# Side-chain swaps in a minibinder against Legionella hydroxyacylglutathione hydrolase

The target is hydroxyacylglutathione hydrolase from Legionella pneumophila. Its site is built largely from loops and comprises an aromatic patch, a polar center rich in histidine and aspartate, and a basic edge that includes the C-terminus.

Target sequence: MTILPISAFSDNYIWTFIDKIAGVLDCVDPGEAGPIIRFAQSNQLTLRTILLTHHHYDHIGGVDLLIKQWPSCKVYGPIDERINNVTHPIKQGQSVQVGSLHFHILFNPGHTSTHISYYEPQQGWLFCGDTLFSAGCGRVFDGTIEELHESLLLFKKLPRNTKVFCAHEYTLQNLKFAHTVEPCNSSVINYMQQILKQPSPCTLPSNIDLELSINPFLRTDKEQVKQYALSHGANSSDSLDVFKVLRNQKNSFK

Starting binder, 65 residues: MERFPTDDPSALDRIAAILKERFADHSDDPDFDRKVRNALEYMYNADGDFSAEEFEAILRRFLGL

In silico complex, binder last:
């Protein structure tokens, strides 16, 4: 079983699982069909499964064409009327088997009202869409800031070696903001230097242990993050109040 | 010199209306409004500034141009 990031749009990754023995691939959030069709054809693979995290077009835009190409493909996704062609709507507490993988479904609203994540505990894999990014988190669209905060707290409790397969390559720009929040955080400084020294096109997957050291949205309990938030208008050093200021400041950060 | 409001979803509706007028020659696409909205949401998600050239390229990609 091989995991590959297939690029879509400017900065999306379609996380793709390949089983060459079975001659199949599965993918997460295929916002474009073309990259998947070309990869599958070049490797003589059949698309078996699509896993959707939320309704945004850059995550679902390829589904209609992909299922025309492969009508037997199973499409898992949240219960959300904005997503057409979900064959297997799923919710928290359910499990999905994809070949040998057993995904637990996590309900993680905030970025959107119906966002879900796919967690495979044996491999230690988290596919979290746009809820958690490396050194950052998603913006709030039709969810709430309170929901986003709670969703990140749930991820914070996962085993530290859990790999984080988020949907966008936002790591460097997120680290620039993280540096303004915690200027003396050596983990942030060192990771920025590592990325700038080796301009790899893909910085993912991340992991929970790394994110706990660099991601200000998972560090609302740290003194420097609290002081940043208080200096930028937080009403208290409570985690939610800190989180709200962080998201607001990042929304306008350049 | 207007900026995308970071926490105001109604700003996307106002910007979409402006773009609908500016791209009126493509408005016979029955999915035009949805495609414009999708492009704006994509750009809003990224937390970054787009040059005029980048903005145009992304919008055209979502419009199928």
């Amino acid at each position: 079983m091989t995991i590959l990031p297939i690029s879509a749009f400017s900065d999306n990754y379609i996380w793709t699982f390949i089983d060459k023995i079975a001659g199949v691939l599965d993918c997460v959030d295929p916002g474009e069909a073309g990259p998947i069709i070309r990869f599958a054809q070049s490797n003589q693979l059949t698309l078996r499964t699509i896993l959707l995290t939320h309704h945004h077009y850059d995550h679902i835009g390829g589904v209609d064409l992909l299922i025309k190409q492969w009508p037997s493909c199973k499409v898992y996704g949240p219960i959300d009327e904005r997503i057409n062609n979900v064959t297997h709507p799923i919710k928290q507490g359910q499990s999905v088997q994809v070949g040998s993988l057993h995904f637990h479904i996590l309900f993680n609203p905030g970025h959107t009202s119906t966002h879900i994540s796919y967690y495979e505990p044996q491999q230690g894999w988290l596919f979290c869409g746009d809820t958690l990014f490396s050194a950052g988190c998603g913006r709030v669209f039709d969810g709430t800031i309170e929901e986003l905060h709670e969703s990140l707290l749930l991820f914070k409790k996962l085993p530290r070696n859990t790999k984080v397969f988020c949907a966008h390559e936002y790591t460097l720009q997120n680290l620039k903001f993280a540096h303004t929040v915690e200027p003396c955080n050596s983990s942030v400084i060192n990771y920025m230097q590592q990325i700038l020294k080796q301009p790899s096109p893909c910085t993912l997957p991340s992991n929970i242990d790394l994110e706990l050291s660099i991601n200000p949205f998972l560090r609302t309990d740290k003194e420097q993050v609290k002081q940043y938030a208080l200096s930028h208008g937080a009403n208290s050093s409570d985690s939610l109040d800190v989180f709200k200021v962080l998201r607001n400041q990042k929304n306008s950060f350049k | 010199m207007e900026r995308f409001p970071t926490d105001d979803p109604s700003a996307l509706d106002r910007i979409a209306a402006i773009l609908k007028e500016r791209f009126a020659d493509h408005s016979d696409d029955p999915d035009f409004d949805r495609k414009v909205r999708n492009a704006l949401e994509y750009m809003y998600n990224a937390d970054g500034d787009f040059s005029a050239e980048e903005f145009e390229a992304i919008l055209r990609r979502f419009l199928g141009l």

All structures and binding outcomes here are computed, and none has been checked by experiment. Each mutant is made from and compared with the parent sequence, meaning the best design up to that point.

## The binder's loops and the basic edge

The swap T6N alters a binder loop residue whose backbone hydrogen-bonds to target Arg139. Assessed against the target, the mutant shows essentially no change in predicted affinity. Asn6 only grazes target Arg139 and Asn251, suggesting that the backbone bond contributes little in this setting. Thr6 stays.

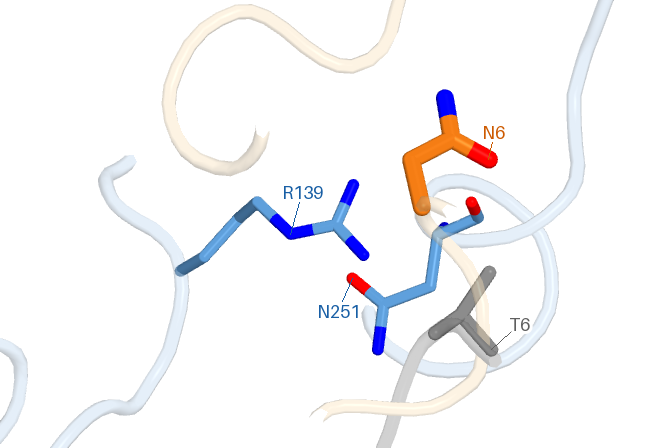
T6N beside target Arg139 and Asn251, with the old binder laid onto the new pose, the old side chain in gray, the new one in orange and target residues in blue. Only one of the repeated predictions is pictured each time, with dashes for its possible hydrogen bonds; a bond that most other predictions lack is treated as absent in the text.

R3T replaces a loop arginine that rests against target Lys254, bringing like charges together. Once the swap is made, the binder is expected to grip the target about as tightly as the parent sequence does. Thr3 has no lasting target contact, so any relief from repulsion may be offset by lost packing. The swap is not kept.

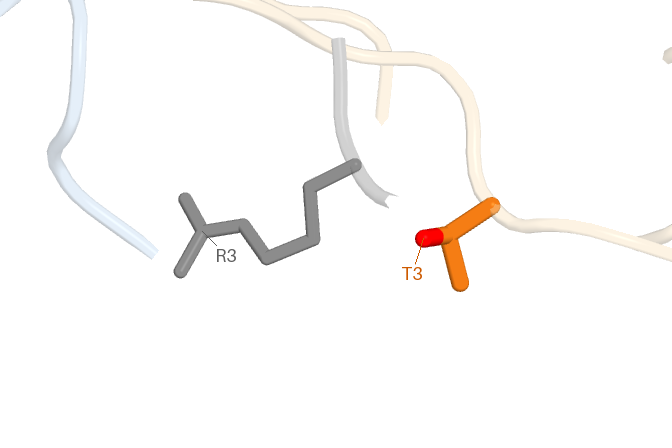
R3T, with the old binder laid onto the new pose and no target residue near enough to draw.

D47W puts tryptophan in place of a loop aspartate that forms salt bridges with target Arg139, Arg247 and Lys250. Carrying this swap, the modelled complex appears far less stable than that of the parent sequence. The mutant cannot be placed reliably on the target. A small carboxylate suits a cluster of positive charges, whereas a bulky indole gives up the charge pairing and probably crowds the site. Asp47 is retained.

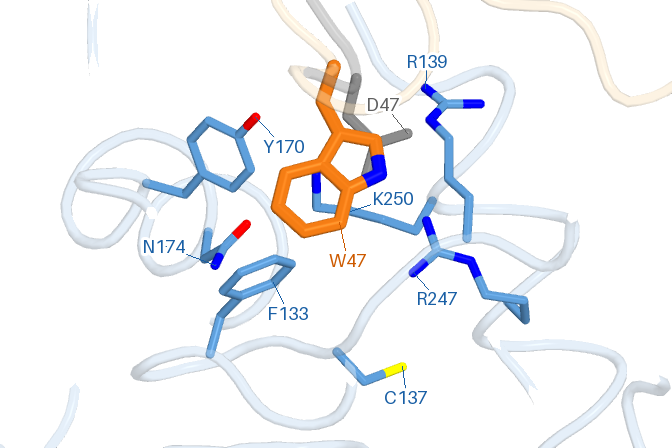
D47W among target residues including Phe133, Arg139, Tyr170, Arg247 and Lys250.

R3M exchanges the arginine next to target Lys254 for a long, uncharged side chain. The computed verdict is neutral, and Arg3 remains. Like threonine, methionine finds no persistent partner on the target, which suggests that position 3 matters little to the interface.

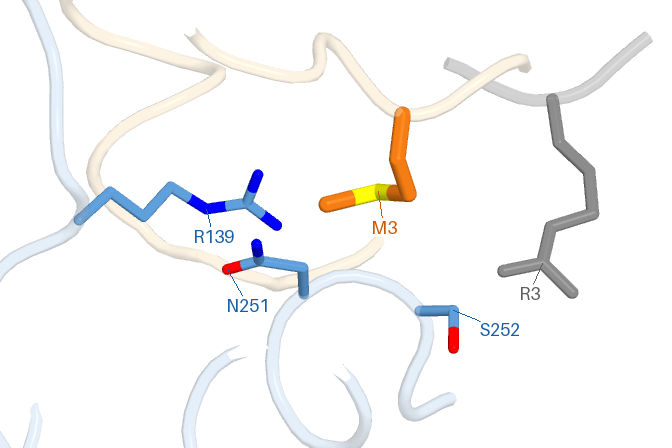
R3M near target Arg139, Asn251 and Ser252, with the old binder superposed on the new pose.

## Helix 2 along the target's aromatic residues

The next mutant combines S10A in helix 1 with N38D in helix 2. Binder Ser10 makes no sustained target contact, while Asn38 lies against target Tyr57. In this mutant, predicted binding is stronger than in the parent sequence, and both swaps are carried forward. Ala10 stays out of the interface, Asp38 still meets Tyr57, and binder Tyr42 gains packing against the target's own Ser10. Alanine may steady helix 1, or the added negative charge may help, but neither swap is tested alone.

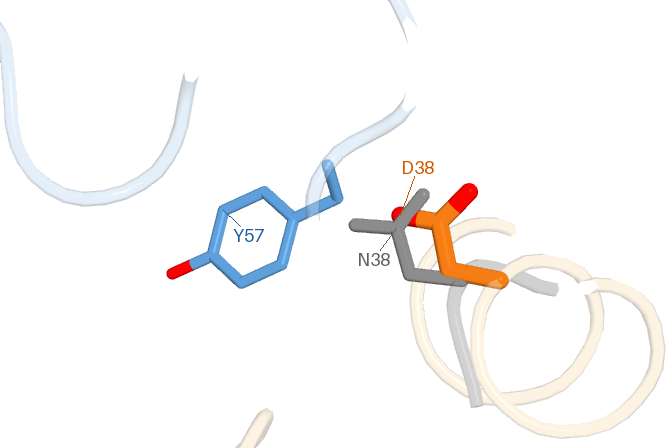
N38D beside target Tyr57.

Y44Q changes a helix 2 tyrosine that leans on target Arg139 and Phe141 and hydrogen-bonds to Arg139 through its backbone. Following the swap, the binder is predicted to bind more tightly, and the mutant becomes the parent sequence. Gln44 keeps the same contacts. Elsewhere, the backbone bond from binder Thr6 to Arg139 reappears, binder Tyr42 reaches target His168, and binder Asp47 loses its packing against Arg139. A slimmer, flexible side chain may let the neighboring residues settle better.

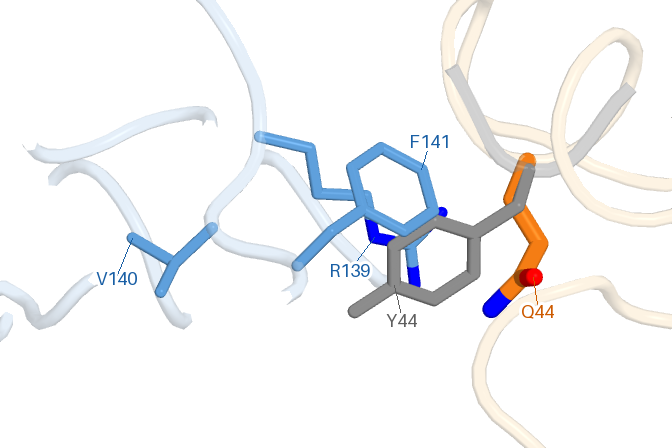
Y44Q with target Arg139, Val140 and Phe141.

K35R replaces a helix 2 lysine that sits against target Tyr57. Assessed against the target, this mutant shows a gain in predicted affinity and is adopted. Arg35 also contacts Tyr57, where its flat guanidinium group may suit the ring better. At the basic edge, binder Thr6 gains a hydrogen bond to the backbone of target Asn251, and binder Gly48 pairs backbone to backbone with target Asn251 and Phe253, while binder Asp7 loses contact with Asn251.

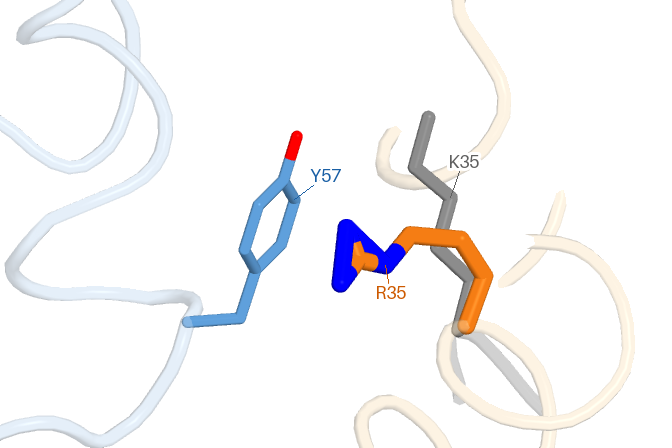
K35R beside target Tyr57.

## The polar center and its flanks

Y42H and R61H are made together. In helix 2, Tyr42 touches target Phe9, Ser10 and Asp58 and hydrogen-bonds to target Ser10, Asp11 and Asn12. In helix 3, Arg61 lies on Phe9 and forms a salt bridge with target Glu32. With both swaps made, the binder is expected to grip more loosely than the parent sequence, and neither is kept. His42 bonds to Ser10 and Asp58 but misses Phe9, Asp11 and Asn12, while His61 retains only Phe9. Binder Asn45 also loses its bond to target Tyr170. The shorter reach of His42 is a plausible cause, though the effects of the two swaps are not separated.

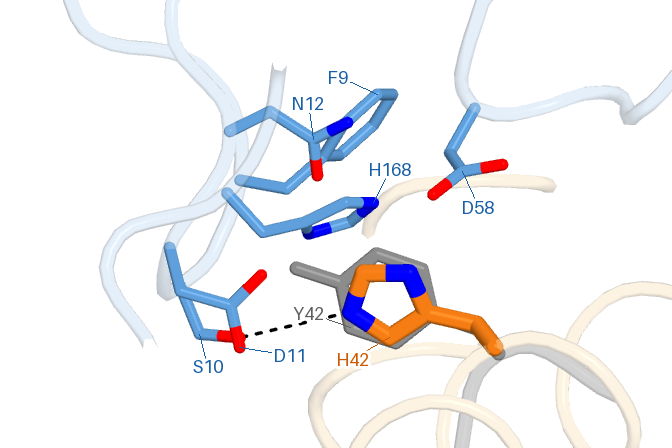
Y42H with target Phe9, Ser10, Asp11, Asn12, Asp58 and His168.

G48Q adds a side chain to the loop glycine whose backbone pairs with target Asn251 and Phe253. Carrying it, the modelled complex appears about as stable as that of the parent sequence, so Gly48 stays. Gln48 loses those bonds and merely brushes target Gln173. Binder Tyr42 and Ala46 also give up some contacts, but binder Asp38 gains packing with target His56 and a bond to the backbone of target Tyr57, which may compensate.

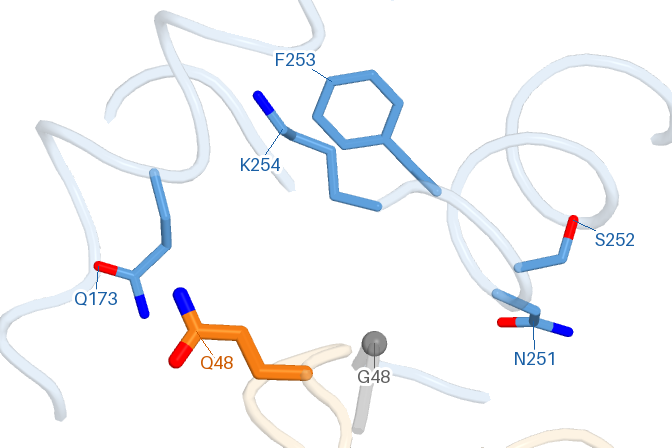
G48Q near target Gln173, Asn251, Ser252, Phe253 and Lys254.

R61M removes the charge from the helix 3 residue that contacts target Phe9 and Glu32. The predicted verdict is neutral, and the parent sequence stands. Met61 keeps the packing against Phe9 without the salt bridge, and several binder loop contacts with target Asn251 are lost or rearranged. The Glu32 pairing therefore seems dispensable, which points tentatively to Y42H as the costlier swap in the earlier pair.

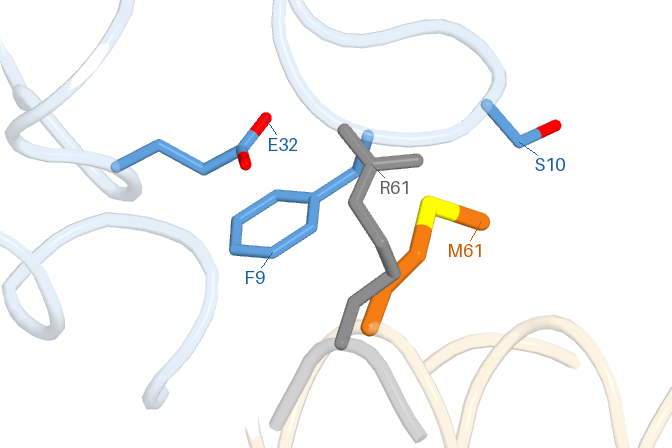
R61M with target Phe9, Ser10 and Glu32.

Y42H now comes with N45F. Binder Tyr42 engages the target from Phe9 to Asn12, and Asn45, a turn further along helix 2, hydrogen-bonds to target Asp130, His168 and Tyr170. In this mutant, predicted binding is far weaker than in the parent sequence, and the pair is dropped. No dependable pose emerges. Phenylalanine cannot reproduce the amide's hydrogen bonds and may be too large for this polar pocket, although its effect is entangled with that of His42.

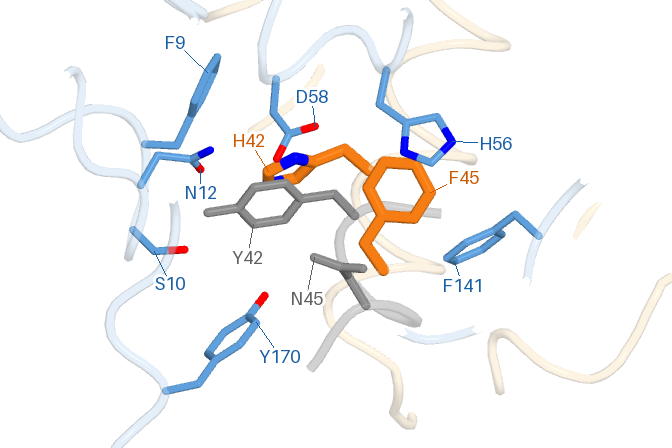
Y42H and N45F among target residues including Phe9, Asn12, His56, Asp58, Phe141 and Tyr170.

T6I alters the loop threonine, which in the current parent sequence bonds to target Arg139 through both backbone and side chain, and also to the backbone of target Asn251. Following the swap, the binder is predicted to bind less tightly, so Thr6 is retained. Ile6 only skims those residues, and binder Asp49 loses its packing and salt bridge with target Lys254. Since asparagine is tolerated in the starting design, this position may prefer a small polar group to a hydrophobic one, though the two backgrounds differ.

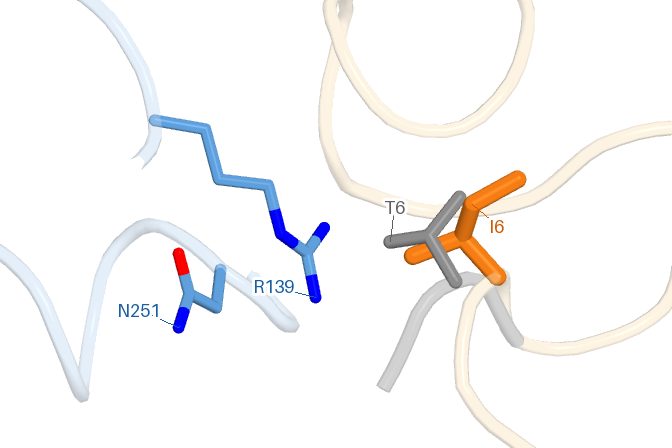
T6I beside target Arg139 and Asn251.

A46R lengthens a helix 2 residue that touches target Tyr170 and bonds through its backbone to target Gln173. Assessed against the target, the mutant shows no appreciable change in computed affinity and is not adopted. Arg46 preserves both interactions, while binder Tyr42 loses its packing with target Ser10. There seems to be room for the longer side chain, but it finds no new partner.

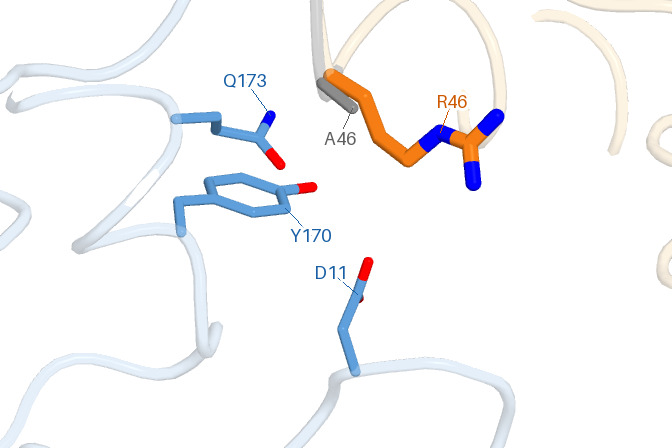
A46R with target Asp11, Tyr170 and Gln173.

## The helical face around target Tyr57 and Phe141

R35A and F62L shrink two binder residues that rest on target Tyr57. Phe62, in helix 3, also meets target Phe9 and Asp58. Once both swaps are made, the binder is expected to grip far more loosely than the parent sequence, and they are discarded. Its position on the target is too uncertain to assign contacts. The smaller side chains probably leave the aromatic patch poorly covered, but the share of each is unknown.

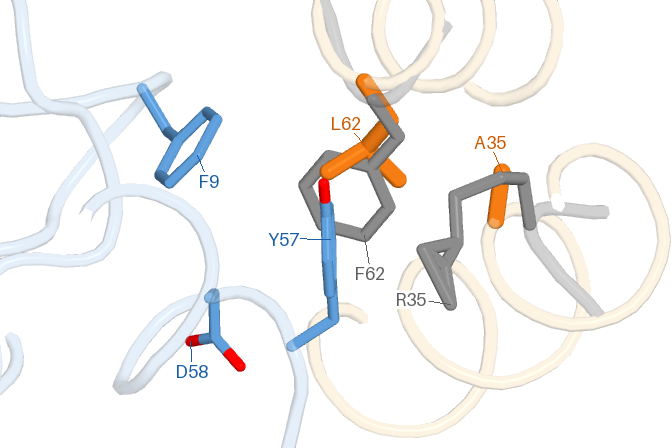
F62L and R35A with target Phe9, Tyr57 and Asp58, the mutant laid onto the earlier design's pose.

D38E extends the helix 2 aspartate next to target Tyr57 by one methylene group. Carrying it, the modelled complex appears about as stable as that of the parent sequence, and Asp38 stays. Glu38 still lies against Tyr57, so this contact apparently accepts an acidic side chain of either length.

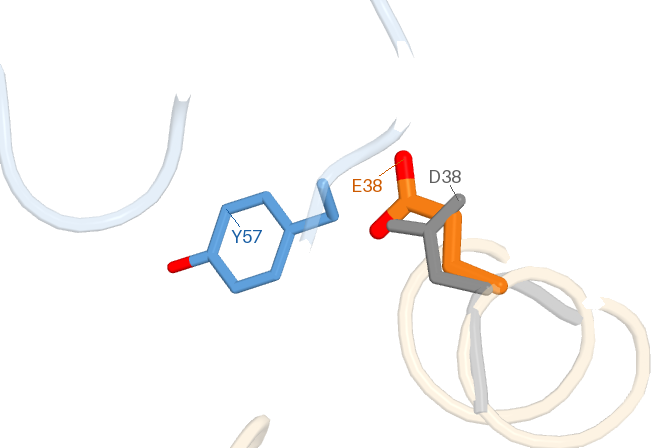
D38E beside target Tyr57.

D38V and N45F place hydrophobic residues at the helix 2 positions that contact, respectively, target Tyr57 and the pocket of target Asp130, His168 and Tyr170. The computed verdict is a large loss, and neither swap is kept. The mutant has no trustworthy bound arrangement. Both mutants containing N45F fare this way, which suggests that the pocket needs a compact polar residue, though Val38 may also contribute.

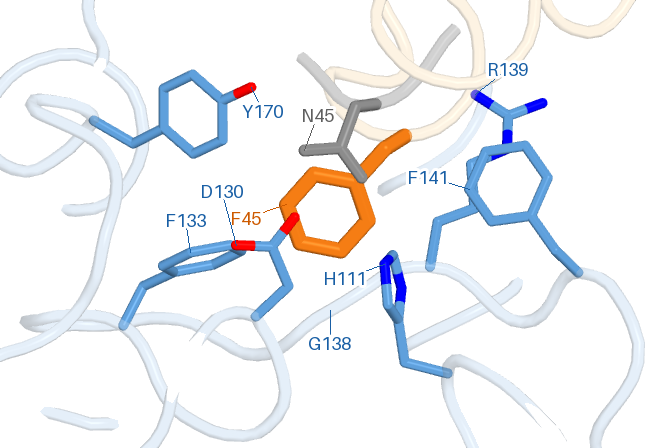
N45F among target residues including His111, Asp130, Phe133, Phe141 and Tyr170, the mutant laid onto the earlier design's pose.

E41W and Y42I change adjacent helix 2 residues. Glu41 rests on target Phe141, and Tyr42 combines packing against target Phe9 and Asp58 with hydrogen bonds to target Ser10, Asp11 and Asn12. In this mutant, predicted binding is far weaker than in the parent sequence, which is left unchanged. No reliable pose is available to explain the result. Isoleucine lacks the reach and hydroxyl of tyrosine, and tryptophan may crowd Phe141, so either or both could be responsible.

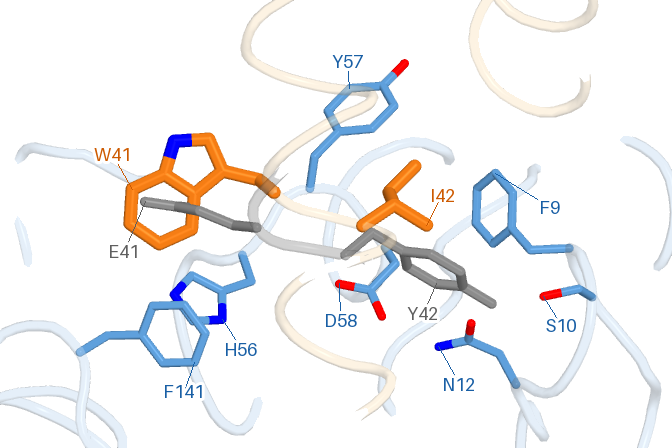
Y42I and E41W among target residues including Phe9, Ser10, Asn12, Tyr57, Asp58 and Phe141.

## The whole interface

The best design carries S10A, K35R, N38D and Y44Q. It is predicted to bind far better than the starting design, and its interface is modelled with confidence.

Final sequence: MERFPTDDPAALDRIAAILKERFADHSDDPDFDRRVRDALEYMQNADGDFSAEEFEAILRRFLGL

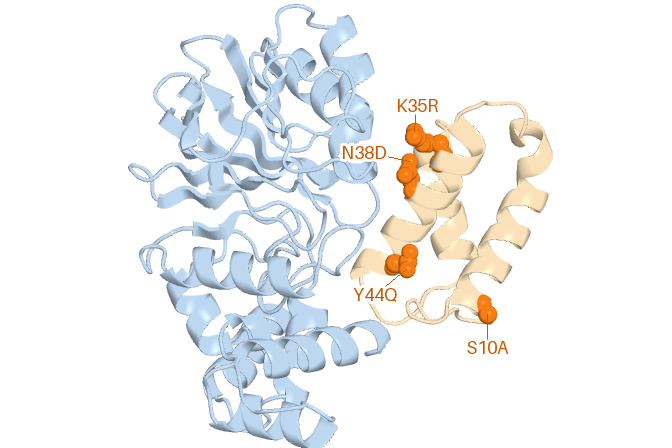
The final complex, with the target in pale blue, the binder in pale orange and the side chains that differ from the start as orange spheres.

The predictions favor a binder that reaches the polar center with hydrogen-bonding side chains from helix 2: tyrosine at 42 for target Ser10, Asp11 and Asn12, and asparagine at 45 for target Asp130, His168 and Tyr170. They also favor broad side chains over the aromatic patch, with arginine at 35 on target Tyr57 and phenylalanine at 62 spanning Tyr57 and Phe9. The evidence for binder positions 42, 45 and 62 comes only from paired swaps.

At the basic edge, the predictions favor aspartate at binder position 47 facing target Arg139, Arg247 and Lys250, a small polar residue such as threonine at 6, and glutamine over tyrosine at 44. Binder positions 3, 46 and 48 tolerate the swaps tried, 38 accepts either acidic residue, and 61 accepts methionine. The changes to avoid, on these predictions, are a bulky aromatic at 47 and probably at 45, isoleucine at 6, shorter replacements for Tyr42, and trimming 35 and 62 together.